Side-chain changes in a minibinder against a flavodoxin-like protein

An arginine projects from a short target helix, one turn beyond a patch of phenylalanines and isoleucines. It belongs to a flavodoxin-like domain-containing protein from Spirochaetota, the target of an 86-residue minibinder. All structures and outcomes here were predicted by computer, and none was measured.

Target: MKPAIVFVTRTGHCRKLAESAVSLAGGRAWEIGDRENRRGFIGFIRSGRQSTFNMATPIEDPNADLRDIDTLIIITPVWAGKLAPPVRTWLRAHLEEIRGKRILIVASNSGGSTVRLQQSFEKEFLAIDGLLSVPIQLSEEQKLNRLEEFLGIRQGHAQGS

Starting binder: HLSLREEFRIELRIFERAFERKKRAMEESGDPRLEKAARFFEQQYEEFKEKFKSIPEDDEASVKELLDDLLYLILLLFTGNYNPDF

In silico complex, binder last:
């Protein structure tokens, strides 16, 4: 596959996942800059509120180069069971550029269901070709193993790409 | 006709009273999730109170956004959504 990785992170978990995805599958990771102050307890509540109500919030757009890639890997925290708002901003701005690509989501969450995430994403944007949950409480080895299997890097999966 | 600051003060008092009714039961429940939730709501109350004091008198937009956040916190408390990690 020729991937591009686009990610948002609040606490660094998604950055580590993006670095691992680049190491495993190649390509480049592009960080969506979040312009909202999400620090502290109020930032936590604000993030949950914004995600619950499908809000898009201001970003620093990385201007990812998607021309020569066949697979977009979106790595995002999950707040209130949905996309982080800066990812929604980026998707709304770049929807036509990603149309026709393979769409994979890697969700950094606390271990809950991803059904709401998949349903809300597909309702607003595009069909998802794959969705992986990576709970933040997993060890780094466990996170890497899940990511390897999901990306088809292990010998049994490489032929499906 | 209440100003945004008056509305915020009223909603903060509503949250305080509602949480005070629940706090002891949550802390004494023996359930680690409820004990964690009680600490979360208590810290949120203090943070909202302090943040409100810091907003300049002429910054109504910041008061409105903080009020929206407070109303969401109240919703979490009343619906029993005690998962602070989302």
């Amino acid at each position: 596959m020729k991937p591009a990785i686009v990610f948002v992170t609040r606490t660094g978990h998604c950055r580590k996942l993006a670095e691992s995805a680049v190491s495993l599958a190649g390509g480049r990771a592009w960080e969506i800059g979040d312009r909202e102050n999400r620090r502290g307890f109020i930032g936590f509540i604000r993030s949950g509120r914004q995600s619950t109500f499908n809000m898009a919030t201001p970003i620093e757009d990385p201007n990812a180069d998607l021309r020569d890639i066949d697979t977009l890997i979106i790595i995002t925290p999950v707040w209130a069971g949905k996309l982080a708002p800066p990812v929604r901003t980026w998707l709304r701005a770049h929807l036509e550029e990603i149309r026709g690509k393979r769409i994979l989501i890697v969700a950094s969450n606390s271990g809950g269901s991803t059904v709401r995430l998949q349903q809300s994403f597909e309702k607003e944007f595009l069909a998802i070709d794959g969705l992986l949950s990576v709970p933040i409480q997993l060890s780094e080895e466990q996170k890497l193993n899940r990511l390897e299997e999901f990306l088809g890097i292990r010998q049994g999966h490489a032929q499906g790409s | 006709h209440l100003s945004l600051r008056e509305e915020f003060r009223i909603e903060l008092r509503i949250f305080e009273r509602a949480f005070e009714r629940k706090k002891r039961a949550m802390e004494e429940s023996g359930d680690p999730r409820l004990e964690k939730a009680a600490r979360f709501f208590e810290q949120q109350y203090e943070e909202f109170k302090e943040k409100f004091k810091s907003i300049p008198e002429d910054d109504e937009a910041s008061v409105k956004e903080l009020l929206d956040d407070l109303l969401y916190l109240i919703l979490l408390l009343f619906t029993g959504n005690y998962n602070p990690d989302f």

In the starting model, binder helix 2 lay against target F41, I42, F44 and I45. Helix 3 met target R46 and R49 with acidic side chains and reached T52 with a tyrosine. Each mutant was built from, and compared with, the best design so far, called the incumbent.

1. R21A, Q44A and F86Q together improved predicted binding. Binder position 21 had no steady target contact. Shortening binder Q44 removed a hydrogen bond to the target F41 backbone, but binder E47 now bonded to the backbone of F41 and I42, and binder F48 reached target I45. Terminal residue 86 left target F44 and grazed S110. Helix 2 may have seated better, and all three changes were carried forward.

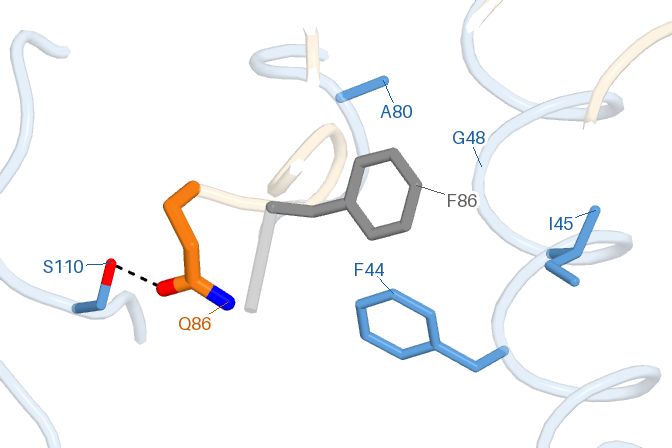
F86Q near target F44, I45 and S110, with the old side chain gray, the new one orange and target residues blue. These views use one predicted model apiece and draw its polar contacts as dashes; only those that persist from model to model count as bonds in the text.

2. The mutant F48L, E65D, Q86S scored far below the incumbent. Binder L48 kept target I42 but lost I45, the shorter D65 lost the salt bridges to target R46 and R49, and binder L66 left I42. A new hydrogen bond from S86 to target S110 did not compensate, perhaps because the hydrophobic patch was less well covered.

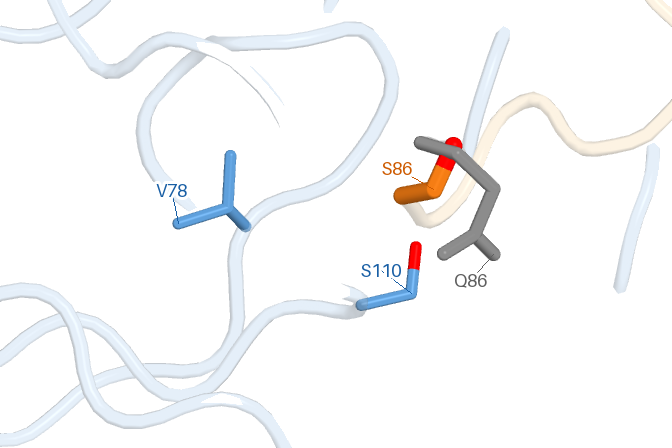
Q86S with target V78 and S110.

3. F40M, E47K and Y72R were predicted to impair binding severely. No reliable pose emerged. The changes removed an aromatic ring from target F41, F44 and I45, reversed the charge that accepted backbone hydrogen bonds, and put an arginine where tyrosine had lain against target R49. Any of these could have been costly.

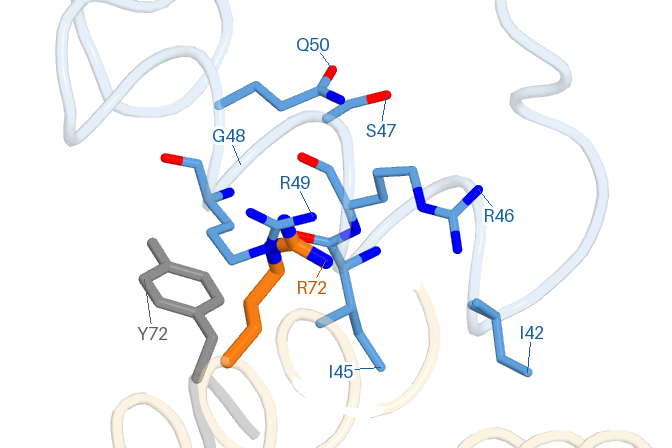
Y72R laid onto the earlier design's pose, near target I45, R46, G48 and R49.

4. With D68Q, Y72L and D85W, predicted binding was greatly reduced. Binder Q68 hydrogen-bonded to target R49, and W85 gained contact with target F44, G48 and A80. However, L72 reached only target I45 and R49, giving up the tyrosine's contacts with G48, T52 and F53, including the T52 hydrogen bond. Leucine was probably too small for this broad surface.

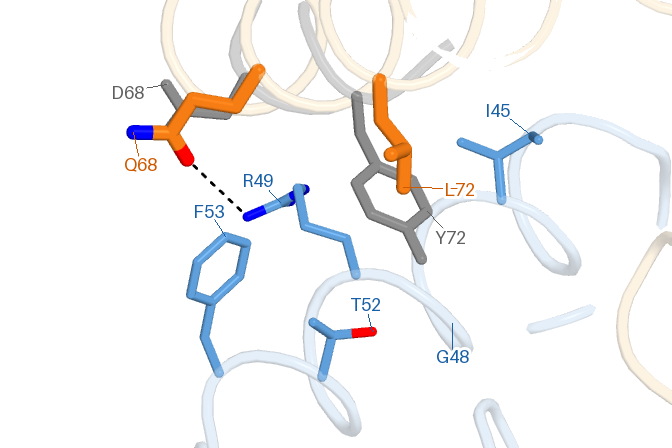
Y72L and D68Q with target I45, G48, R49, T52 and F53.

5. Combining F48I, L66I and D69G gave a mutant that scored far below the incumbent. Its position on the target was uncertain. Both isoleucines replaced residues that had rested on target I42, while glycine removed salt bridges to target R46 and R49. Glycine and β-branched side chains can also weaken helices.

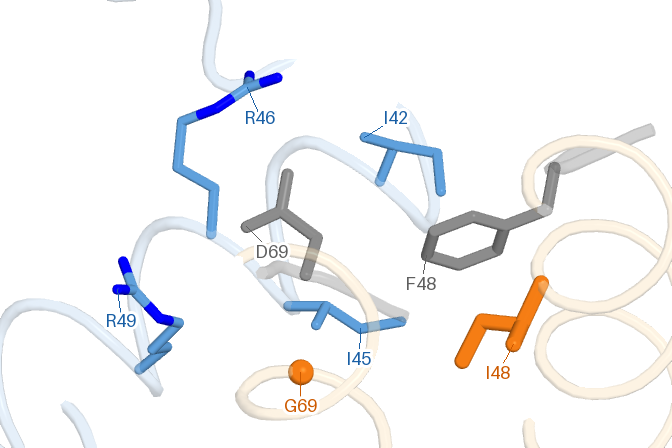
D69G and F48I with target I42, I45, R46 and R49.

6. L66K with Y72D sharply reduced predicted binding. The complex could not be modelled with confidence. Both changes put charges where side chains had covered nonpolar surface, at target I42 and around I45 and F53. Nearby target R49 might have suited an aspartate, but so short a residue was unlikely to replace the ring.

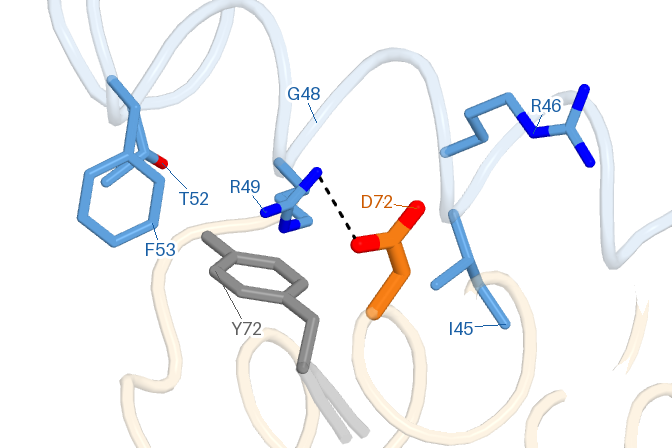
Y72D with target I45, R46, G48, R49, T52 and F53.

7. The pair K51W and D85I was predicted to impair binding greatly. Binder W51 lay on target I42 as the lysine had, and residue 85 exchanged a glancing contact with target V78 for one with F44. Binder Y72 lost target I45. These modest shifts did not explain so large a drop.

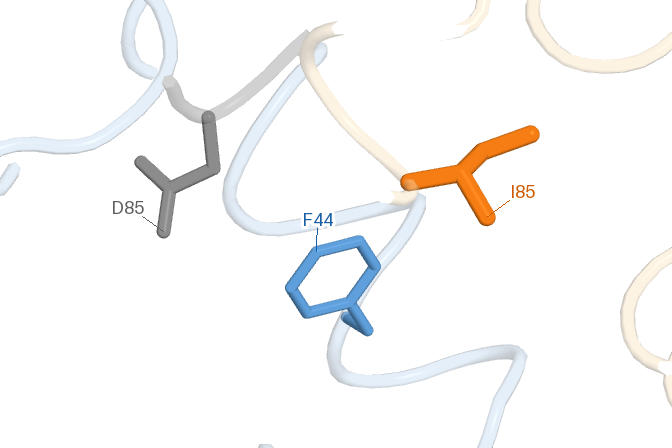
D85I beside target F44, with the old binder laid onto the new pose.

8. Predicted binding fell steeply with F48Q and D68S. Binder S68 still lay against target R49, though without a negative charge. Polar Q48 only brushed target I42 and no longer reached I45. As with leucine in mutant 2, the lost coverage suggested that these two isoleucines suited a large nonpolar ring.

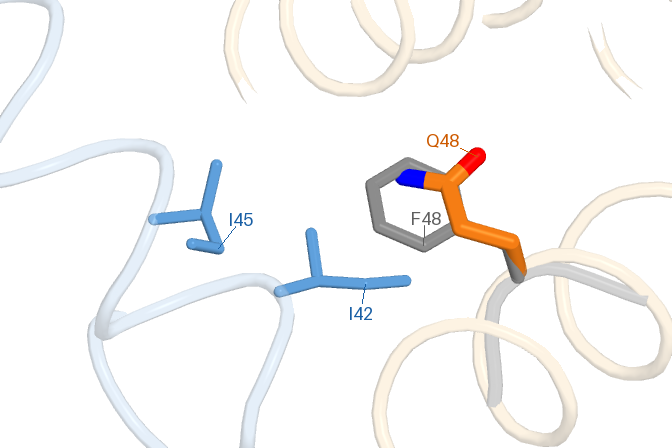
F48Q with target I42 and I45.

9. A44W, E65Y and D69G scored far below the incumbent. No dependable pose was found. Both acids that had formed salt bridges with target R46 and R49 were gone, and tryptophan may have crowded target F41 and I45, which the alanine had only skimmed.

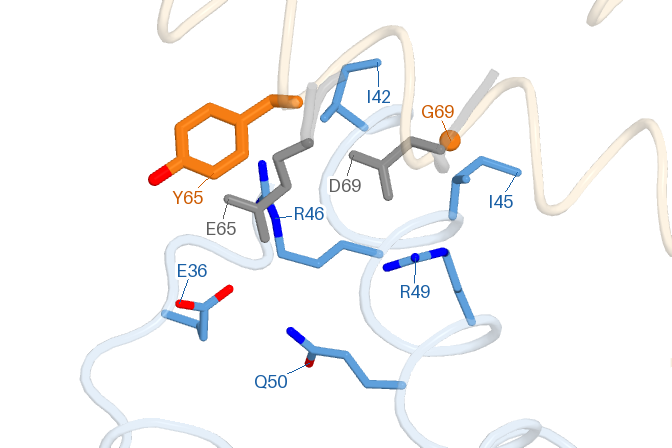
E65Y and D69G near target E36, R46 and R49.

10. D69N plus D85E greatly reduced predicted binding. Binder N69 still touched target R46 but traded two salt bridges for a hydrogen bond to R49. E85 gained a salt bridge to target R10 and contacts with F44 and W79, while binder F48 lost target I45. The new loop contacts may have come at the expense of the helical fit.

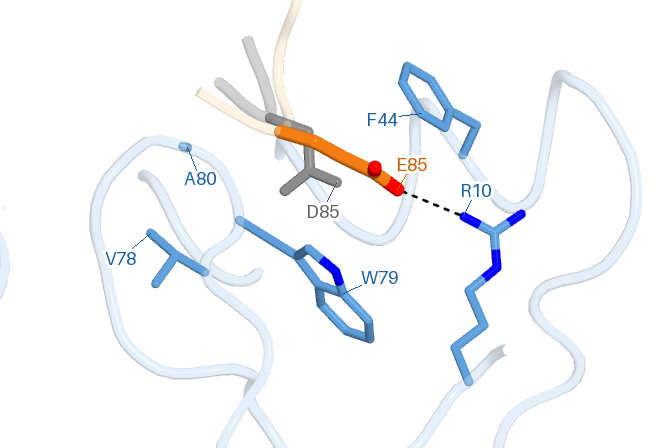
D85E with target R10, F44, V78, W79 and A80.

11. E65D and L66M left predicted binding essentially unchanged. Methionine covered target I42 as leucine had. Binder D65 lost its salt bridges to target R46 and R49, but also stood clear of the like-charged target E36, which may have offset the loss. The incumbent was retained.

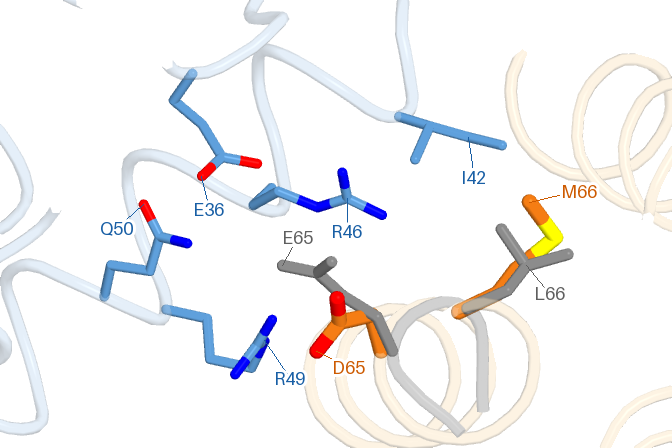
E65D and L66M with target E36, I42, R46 and R49.

12. The changes E47Q, L66Q and D68E were predicted to impair binding markedly. Binder E68 gained a salt bridge to target R49. Q47, however, kept only the backbone hydrogen bond to target F41, losing that to I42, and Q66 set a polar group against I42. A carboxylate at 47 plausibly suited the exposed backbone NH groups at the start of the target helix.

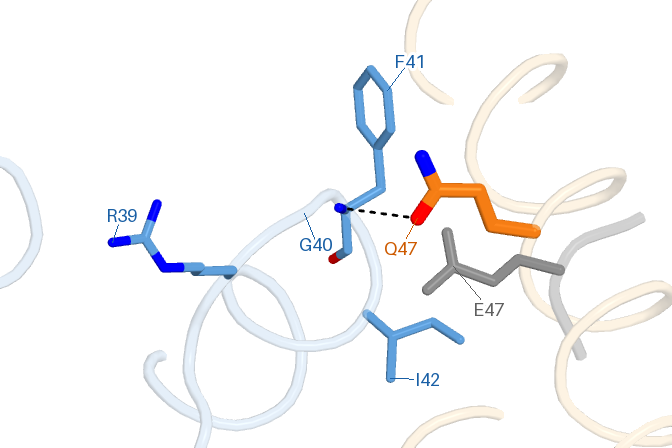
E47Q with target R39, G40, F41 and I42.

13. E65D with Y72F scored below the incumbent. Binder D65 again barely reached the two arginines. F72 preserved the tyrosine's packing from target I45 to F53 but could not hydrogen-bond to T52. Since E65D had been tolerated in mutant 11, the missing hydroxyl was the likelier cause.

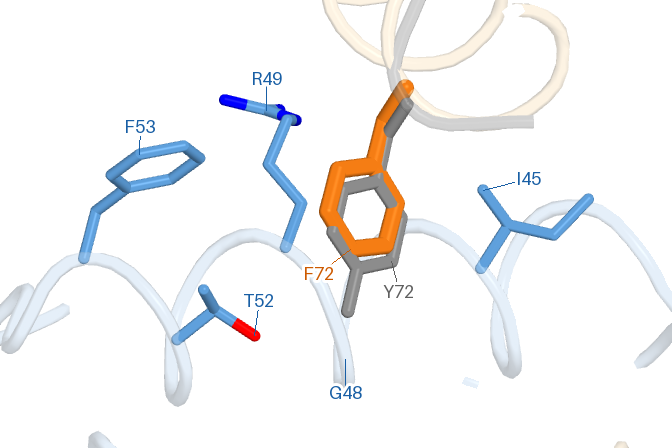
Y72F with target I45, G48, R49, T52 and F53.

14. For D68W and D69E, predicted binding was much reduced. Binder W68 stayed on target R49. E69 kept both salt bridges and added a hydrogen bond to the target R46 backbone, although binder E65 stopped packing on R46. The contacts offered little explanation, but extra bulk beside the arginines may have fitted poorly.

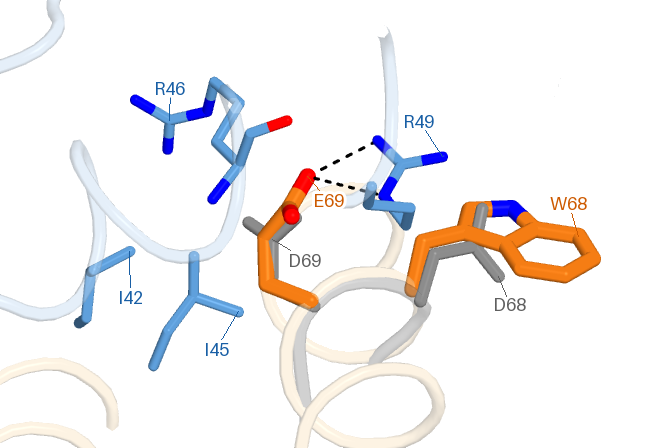
D69E and D68W with target I42, I45, R46 and R49.

15. Q43G and P84L were predicted to improve binding. Binder G43 gave up most contact with target F41, against which binder A44 now settled. Where proline had grazed target A80 and G81, L84 packed on target F44, and binder D85 reached target S110. Closer seating and added nonpolar cover may both have helped. This mutant became the incumbent.

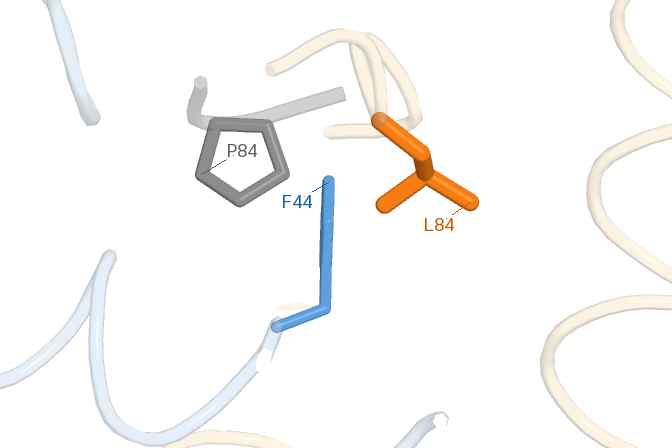
P84L beside target F44, with the old binder laid onto the new pose.

16. With K51E and D69N, predicted binding was about the same. Binder E51 still touched target I42, and N69 again replaced the salt bridges with a hydrogen bond to target R49. Binder E65 lost its packing on target R46, and D85 left target S110. The charge at 69 thus seemed dispensable in this setting, so D69N alone might not account for mutant 10. Neither change was kept.

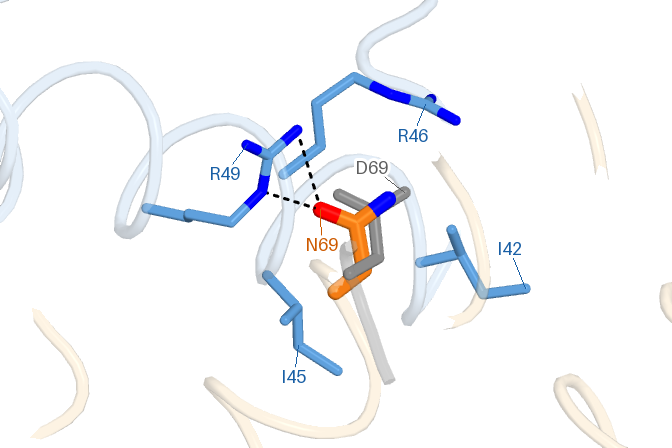
D69N with target I42, I45, R46 and R49.

The best design was mutant 15, carrying R21A, Q43G, Q44A, P84L and F86Q. It scored far above the starting binder, with a confidently modelled interface.

Final binder: HLSLREEFRIELRIFERAFEAKKRAMEESGDPRLEKAARFFEGAYEEFKEKFKSIPEDDEASVKELLDDLLYLILLLFTGNYNLDQ

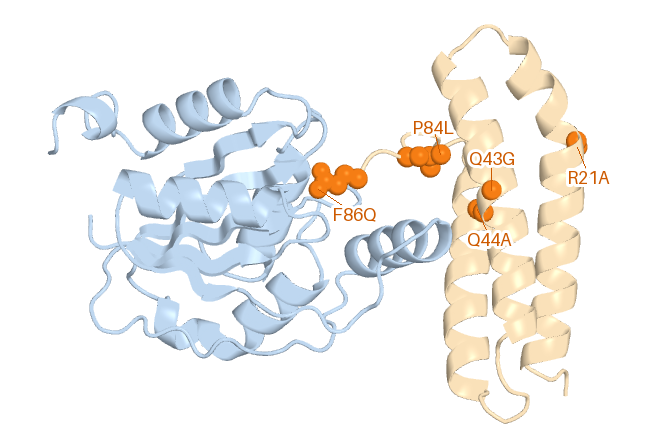
The final complex, with the target pale blue, the binder pale orange and side chains that differ from the start as orange spheres.

Because changes always came in groups, the preferences at single positions remained inferences. The predictions favored nonpolar cover for target F41, I42, F44 and I45, supplied by phenylalanines at binder 40 and 48, leucines at 73 and 84, and leucine or methionine at 66. Small residues at binder 43 and 44 suited the approach to target F41, with glutamate at 47 bonding to the target backbone. Tyrosine at binder 72 provided both a broad ring and a hydroxyl for target T52. Target R46 and R49 were best met by binder E65, D68 and D69, though individual salt bridges could be spared. The predictions argued against smaller or polar replacements at binder 48 and 72, polar residues at 66, glycine at 69, and added bulk at 44 or 68. New contacts from binder 85 never made up for weaker packing on the target helix.